Student: What chemical problem does this site pose for a binder?

Tutor: The target, a peptidase A2 domain-containing protein from the Patescibacteria group, mixes hydrophobic patches with lysines and hydroxyl-rich loops. A binder has to cover the greasy surface while giving the polar groups partners. Every structure and binding effect here is a computed prediction, not a measurement.

Student: The target sequence is: MSAYKYQYSLLPGLEKTGIYAPMLPVTFINNKFEFSTFALVDSGAVRGLISTVIADELELKWQNIPKSVGFTTSGQFIYHKIPKLTVRVEDYEFVISINVAEGINPFKCILGRNDIFQKAKITFEGYKKEFQIEFRNLN

The starting minibinder, of 84 residues, is: SELEEMLEGASELTQQLVRAFVELRQALRDNRDRARANPEVEVRVGGVPYNPEEIKQALRDLRMYIRALISLNPSIGHLEPILQ

Computed backbone of the complex, before any changes:
Amino acid sequence: MSAYKYQYSLLPGLEKTGIYAPMLPVTFINNKFEFSTFALVDSGAVRGLISTVIADELELKWQNIPKSVGFTTSGQFIYHKIPKLTVRVEDYEFVISINVAEGINPFKCILGRNDIFQKAKITFEGYKKEFQIEFRNLN
Amino acid sequence: SELEEMLEGASELTQQLVRAFVELRQALRDNRDRARANPEVEVRVGGVPYNPEEIKQALRDLRMYIRALISLNPSIGHLEPILQ
């Protein structure tokens, strides 16, 4: 079982406030299409999301998937459920379920409880601005 | 405090974003007349110098980040009214 350490990243637009977040380098794979980005690792998120820009780069044809609607006190948001998407982190590949979210999303990509937290032990040391990932060892 | 009670149980990132939002919003409100008189006036927030437009832009960015987190985590939906 391999453990990987990462530094937190400064959030774009918030440079003066100095707010850092646990951003994980990930590669999404749909057939021959690959897209690498940084994903927020968020234990508060039920299911992760990717932006429509990322979904387009992966050729996921999200427009053909019936929309789902979520509600907040300030309005609604529209998303499309992708039941199976391959993700690679370091030398581990796994399949997740993820949402393609319409609209502007400042994180672009978020991984949550029903995806990354099912595959790995994640340790956060916020005071050091570091986090660590250990993928489940099936071998 | 009331804010600390509302933040209880939220992630460290969420708490940092909301605290920054509340602090910057109050700073802008406290300096409204000065900002109208001089758009380049220096407003210090936590020792960091801003002009009014920088504060407004940070507030827009913070609101977007916080709403994105709330949309994915129903247990912190009670924080959304803070953004009004």

How do they meet?

Tutor: Mostly through the binder's third helix, where E54 forms a salt bridge with target K16, and L62, M64, Y65 and L72 cover hydrophobic surface. The binder's second strand also lies against K16, while E80 in its fourth helix hydrogen-bonds to target T72, T73 and S74.

Student: Mutations are always in the binder, and the best design so far is the reference. What does the first trial, E54R+R67Y, do?

Tutor: It scores far below the reference. The salt bridge gives way to a positive charge beside target K16, and binder V48, P49 and Y50 lose that lysine too. Y67 rests on target S74, which arginine only grazes. Repulsion is the likely cause, though the mutations are not separated.

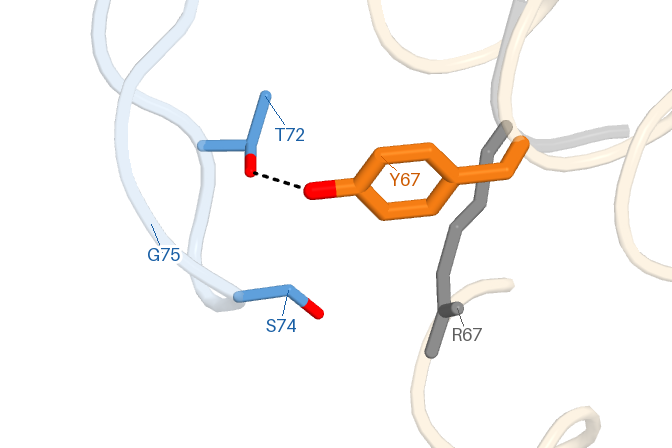
R67Y is shown near target T72, S74 and G75, with the old side chain gray, the new one orange and target residues blue. The close-ups each come from a single predicted structure, whose polar contacts are dashed; some don't hold up in repeat predictions, and the text doesn't count them.

Student: What about G46L, in a loop?

Tutor: That is a poorer predicted binder. Neither residue holds a contact with the target, yet the second helix shifts: binder L13 trades target A21 and F107 for P22 and D42. The loop may need glycine's backbone freedom.

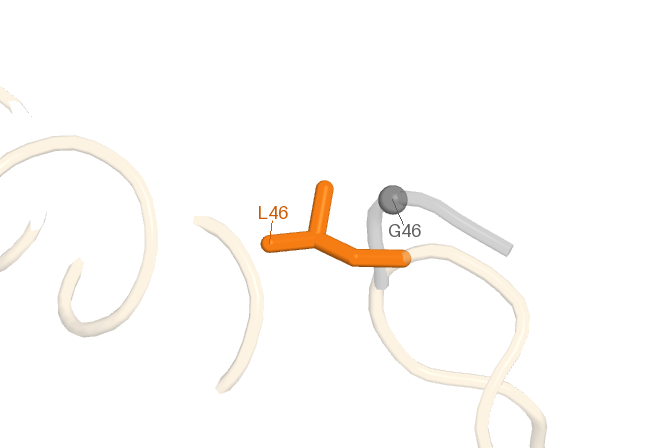
G46L is shown with the old binder laid onto the new pose.

Student: And V48A+L72K?

Tutor: It scores about level. Alanine retains little contact with target K16. K72 still lies against target A45 and L49, presumably through its hydrocarbon stem, but loses I110 and the backbone hydrogen bond to V46.

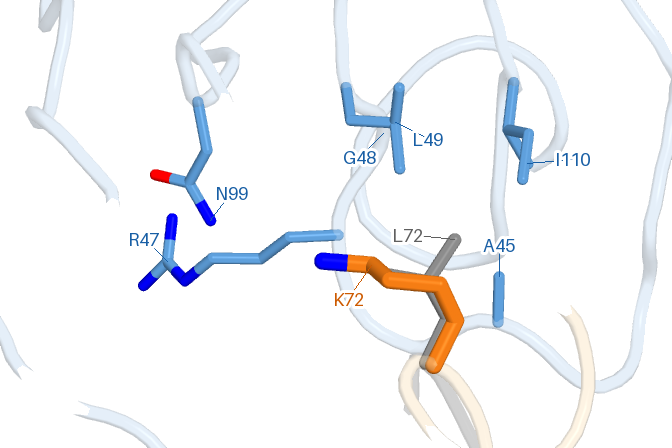
L72K is shown among target A45, R47, L49 and I110.

Student: How does D61I+L69I fare?

Tutor: There is no real change, so the start remains the reference. I61 settles against target G13 and L14, and I69 keeps leucine's contact with target F107. Binder M64 loses target I104 and binder L72 loses its backbone hydrogen bond, so gains and losses may cancel.

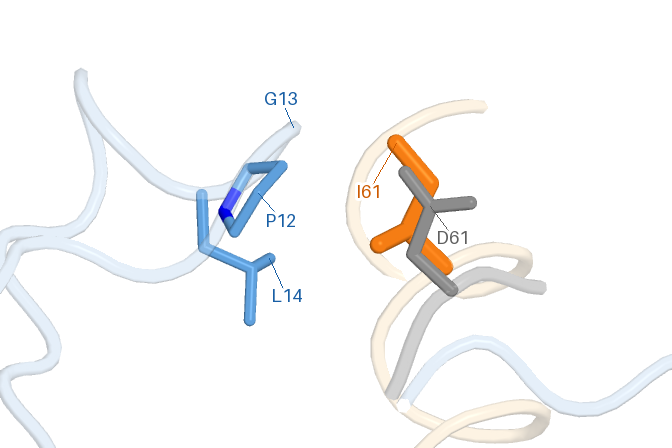
D61I is shown beside target P12, G13 and L14.

Student: What happens with Y50W, on the second strand?

Tutor: It scores above the reference and is carried forward. Tyrosine touches target K16, whereas tryptophan spans both K16 and T17, and binder D61 now meets target L14. The larger ring plausibly covers more of the nonpolar parts of lysine and threonine. As the only mutation, it earns the credit.

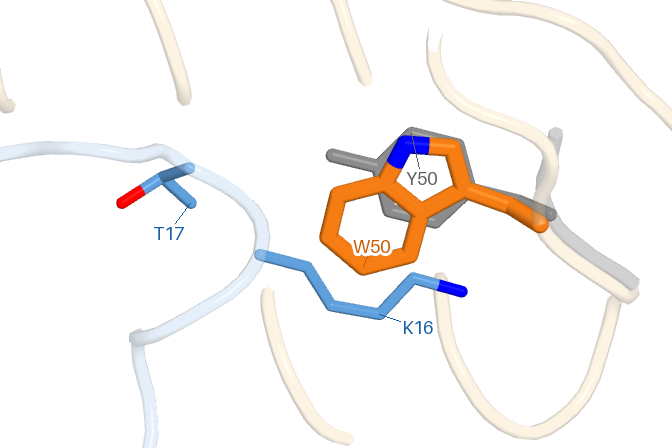
Y50W is shown with target K16 and T17.

Student: With W50 in place, what does L72A do?

Tutor: It roughly ties. Alanine loses target I110 but keeps A45, L49 and the backbone hydrogen bond to V46, which needs no particular side chain. Leucine's full bulk seems dispensable.

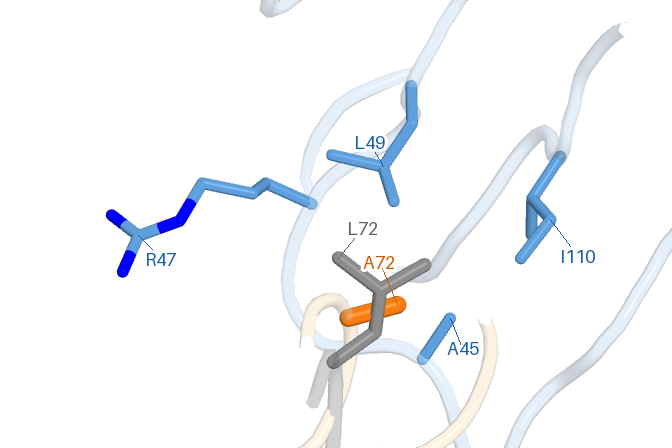
L72A is shown among target A45, R47, L49 and I110.

Student: And the trial of V48E+P49K?

Tutor: Predicted binding is about the same. E48 makes fuller contact with target K16 than valine does, and K49 preserves proline's backbone hydrogen bond to it. The added charges might offset each other, or simply matter little on this strand.

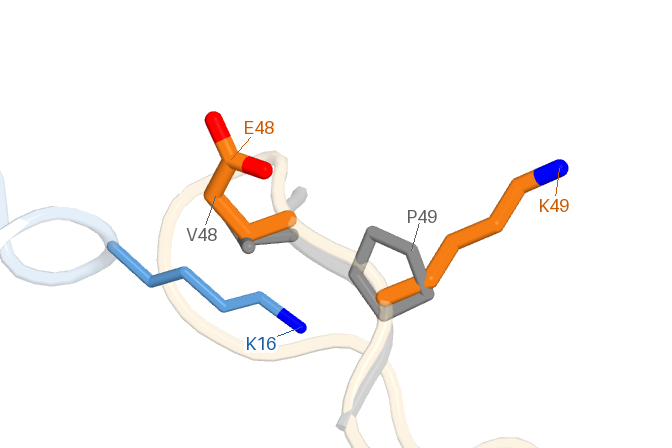
V48E and P49K are shown beside target K16.

Student: What does G46L do on this reference?

Tutor: It scores below it. This time leucine reaches target T17, which glycine does not. Since the mutation costs something with or without a new contact, I infer that the loop itself prefers glycine.

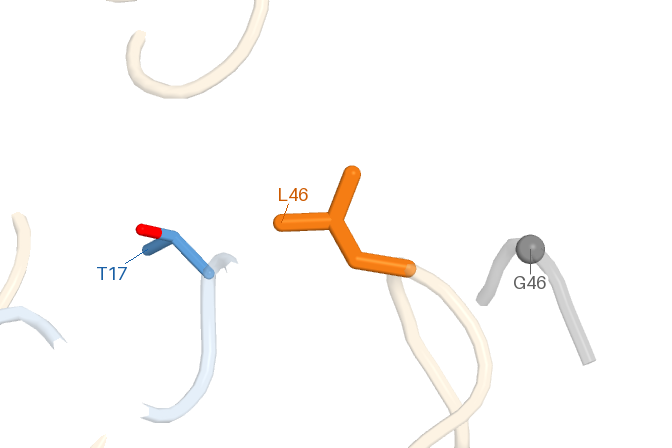
G46L is shown near target T17.

Student: How about Y65I+E80S?

Tutor: The pair comes out even with the reference. Y65 lies against target L11, L14, P106 and F107 and hydrogen-bonds to the P12 backbone; isoleucine touches target K108 instead. S80 keeps a hydrogen bond to target T73 but gives up glutamate's hold on S74. The contacts do not explain why so much loss is tolerated.

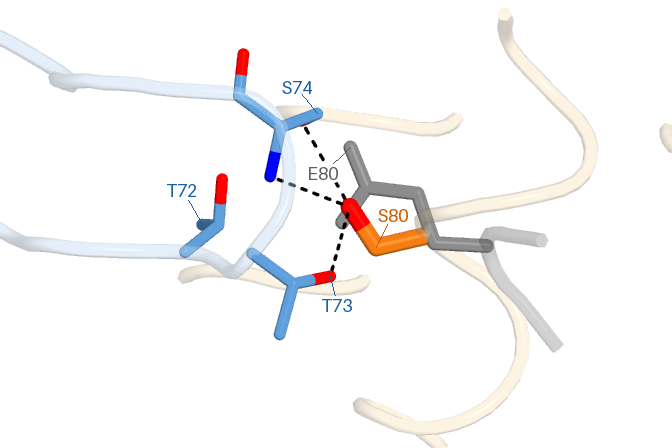
E80S is shown with target T72, T73 and S74.

Student: What comes of Q16F+L72Y?

Tutor: A poorer predicted binder. F16, in the second helix, touches target I19 just as glutamine does. Y72 retains target I110 but loses A45, L49 and the V46 backbone bond, and binder S71 leaves target F77. Given that alanine and lysine are tolerated at 72, a rigid ring may fit badly there, though F16 could contribute.

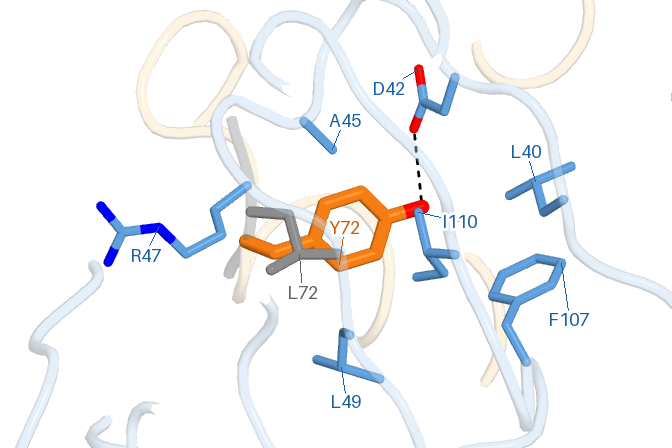
L72Y is shown among target A45, R47, L49, F107 and I110.

Student: And M64F, midway along the third helix?

Tutor: It scores far below the reference. Methionine touches target I104 and P106, while phenylalanine keeps only I104. Farther away, binder L13 loses target A21 and F107, and binder L17 loses target I19. A flexible chain probably fits where a broad ring forces the binder to shift.

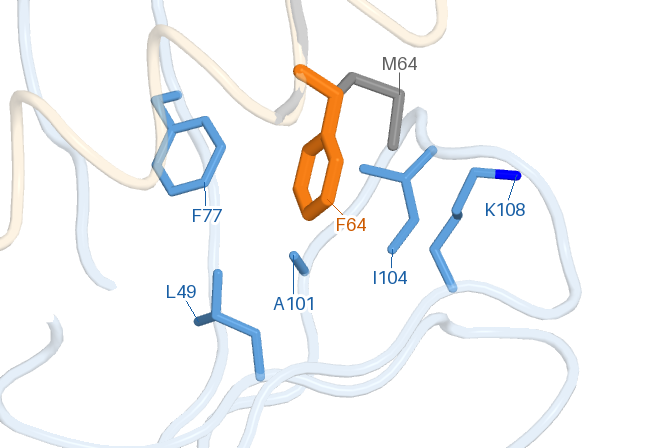
M64F is shown near target F77, I104 and K108, with the old binder laid onto the new pose.

Student: What does V48Q do?

Tutor: It makes no appreciable difference. Glutamine, like valine in this reference, only brushes target K16, suggesting a position at the rim of the interface.

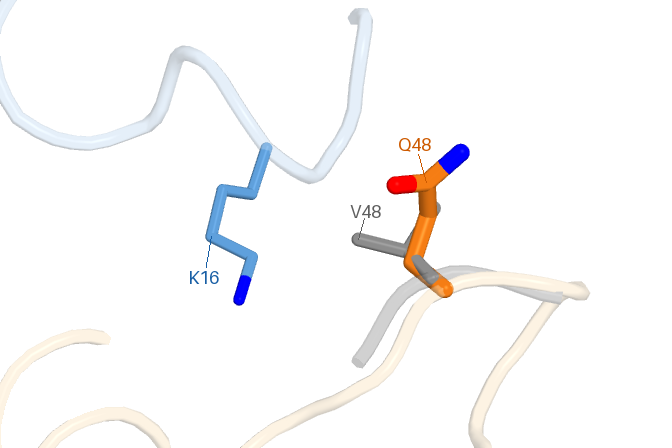
V48Q is shown beside target K16.

Student: How does Q57K+Y65I fare?

Tutor: It is a better predicted binder and becomes the reference. K57 lightly touches target G13, where glutamine has no lasting contact. I65 again exchanges tyrosine's hydrophobic patch for target K108, while binder L72 gains target R47 and binder E80 gains target T72. Y65I is neutral alongside E80S, so either K57 helps or I65 helps when E80 is retained. Neither mutation is tested alone.

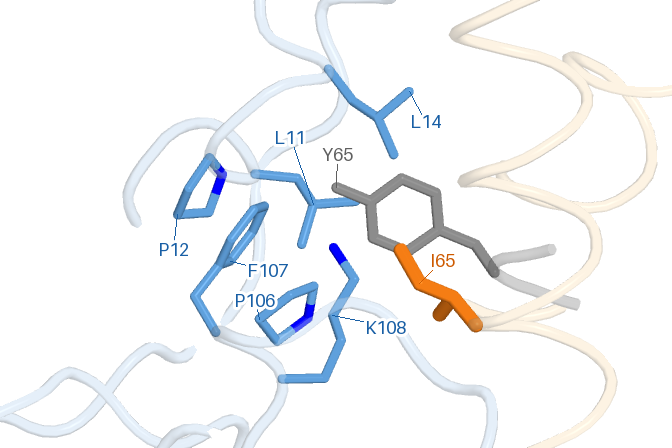
Y65I is shown among target L11, L14, P106, F107 and K108.

Student: Now carrying W50, K57 and I65, what about A58V?

Tutor: It scores much the same. Valine sits more fully against target L14 than alanine does, but binder D61 loses that leucine and binder W50 loses target T17. Contact seems to be redistributed with no net gain.

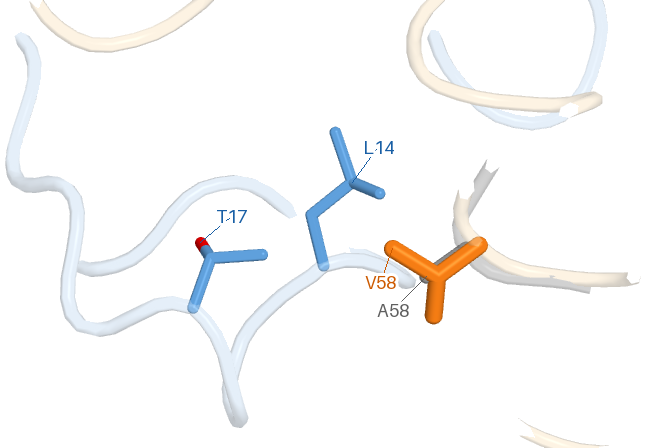
A58V is shown with target L14 and T17.

Student: And L17T+E54Q?

Tutor: That scores far below the reference. The variant cannot be placed reliably on the target, so its contacts are unknown. In the reference, L17 skims target L11 and I19, and E54 pairs with target K16. Neutral glutamine cannot form that salt bridge, which fits the E54R trial, but threonine might also unsettle the second helix.

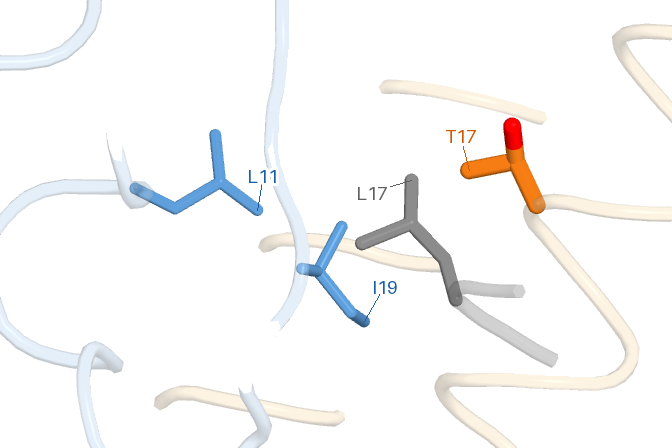
L17T is shown near target L11 and I19, with the variant laid onto the earlier design's pose.

Student: What happens with I65K?

Tutor: Predicted binding holds steady. The side chain leaves target K108 for L14, P106 and F107, much of the patch that tyrosine covers. Lysine's long stem can apparently serve as hydrophobic surface, so isoleucine is not uniquely suited here.

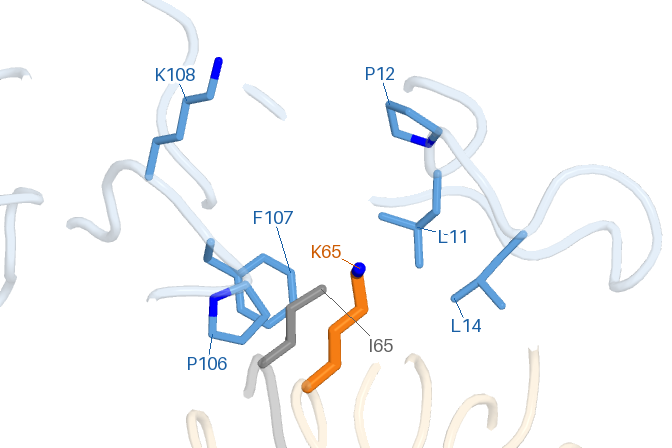
I65K is shown among target L14, P106, F107 and K108.

Student: And V48E by itself?

Tutor: It scores on a par with the reference. Valine here rests against target K16, while glutamate only grazes it and forms no salt bridge. An opposite charge nearby seems insufficient without suitable geometry.

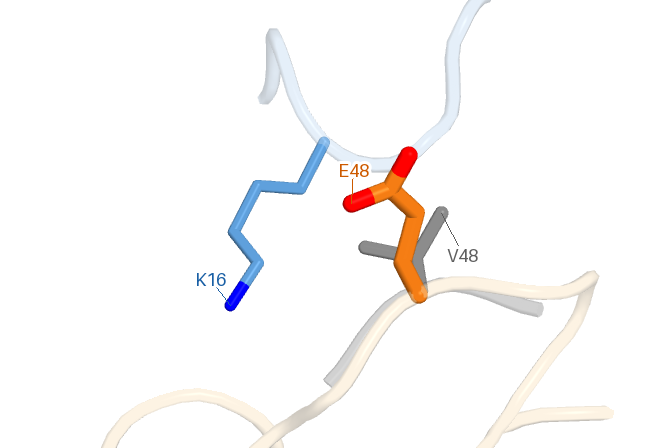
V48E is shown beside target K16.

Student: Which design is best overall?

Tutor: The one carrying Y50W+Q57K+Y65I, which scores far above the start and has a confidently predicted interface. Its sequence is: SELEEMLEGASELTQQLVRAFVELRQALRDNRDRARANPEVEVRVGGVPWNPEEIKKALRDLRMIIRALISLNPSIGHLEPILQ

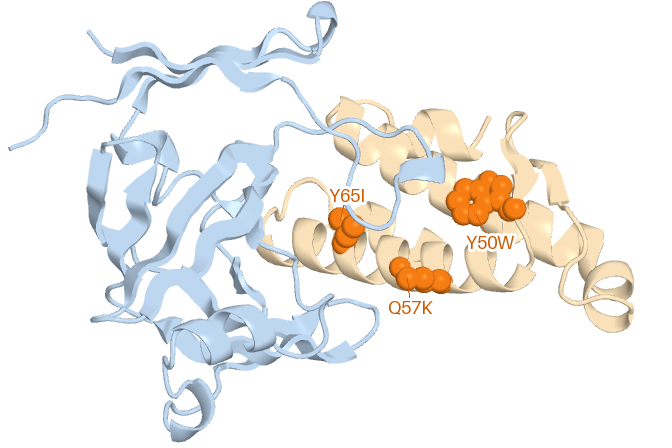
The final complex is shown with the target pale blue, the binder pale orange and the side chains from Y50W, Q57K and Y65I as orange spheres.

Student: So what does this target want from a binder?

Tutor: Around target K16 and T17, the predictions favor tryptophan at binder position 50 and an acid at 54, although the evidence for the acid comes from paired mutations. They favor flexible methionine at 64 against target I104, and glycine in the loop at 46. At 72, a nonaromatic side chain that reaches target A45 and L49 appears sufficient. Binder E80 supplies hydrogen bonds to the target's hydroxyl-rich stretch, though serine is tolerated alongside I65.

Binder K57 and I65 are favored as a pair, with lysine also accepted at 65, while position 48 tolerates varied chemistry. The predictions argue against phenylalanine at 64 and leucine at 46 and, less certainly, against tyrosine at 72 or a neutral or positive residue at 54.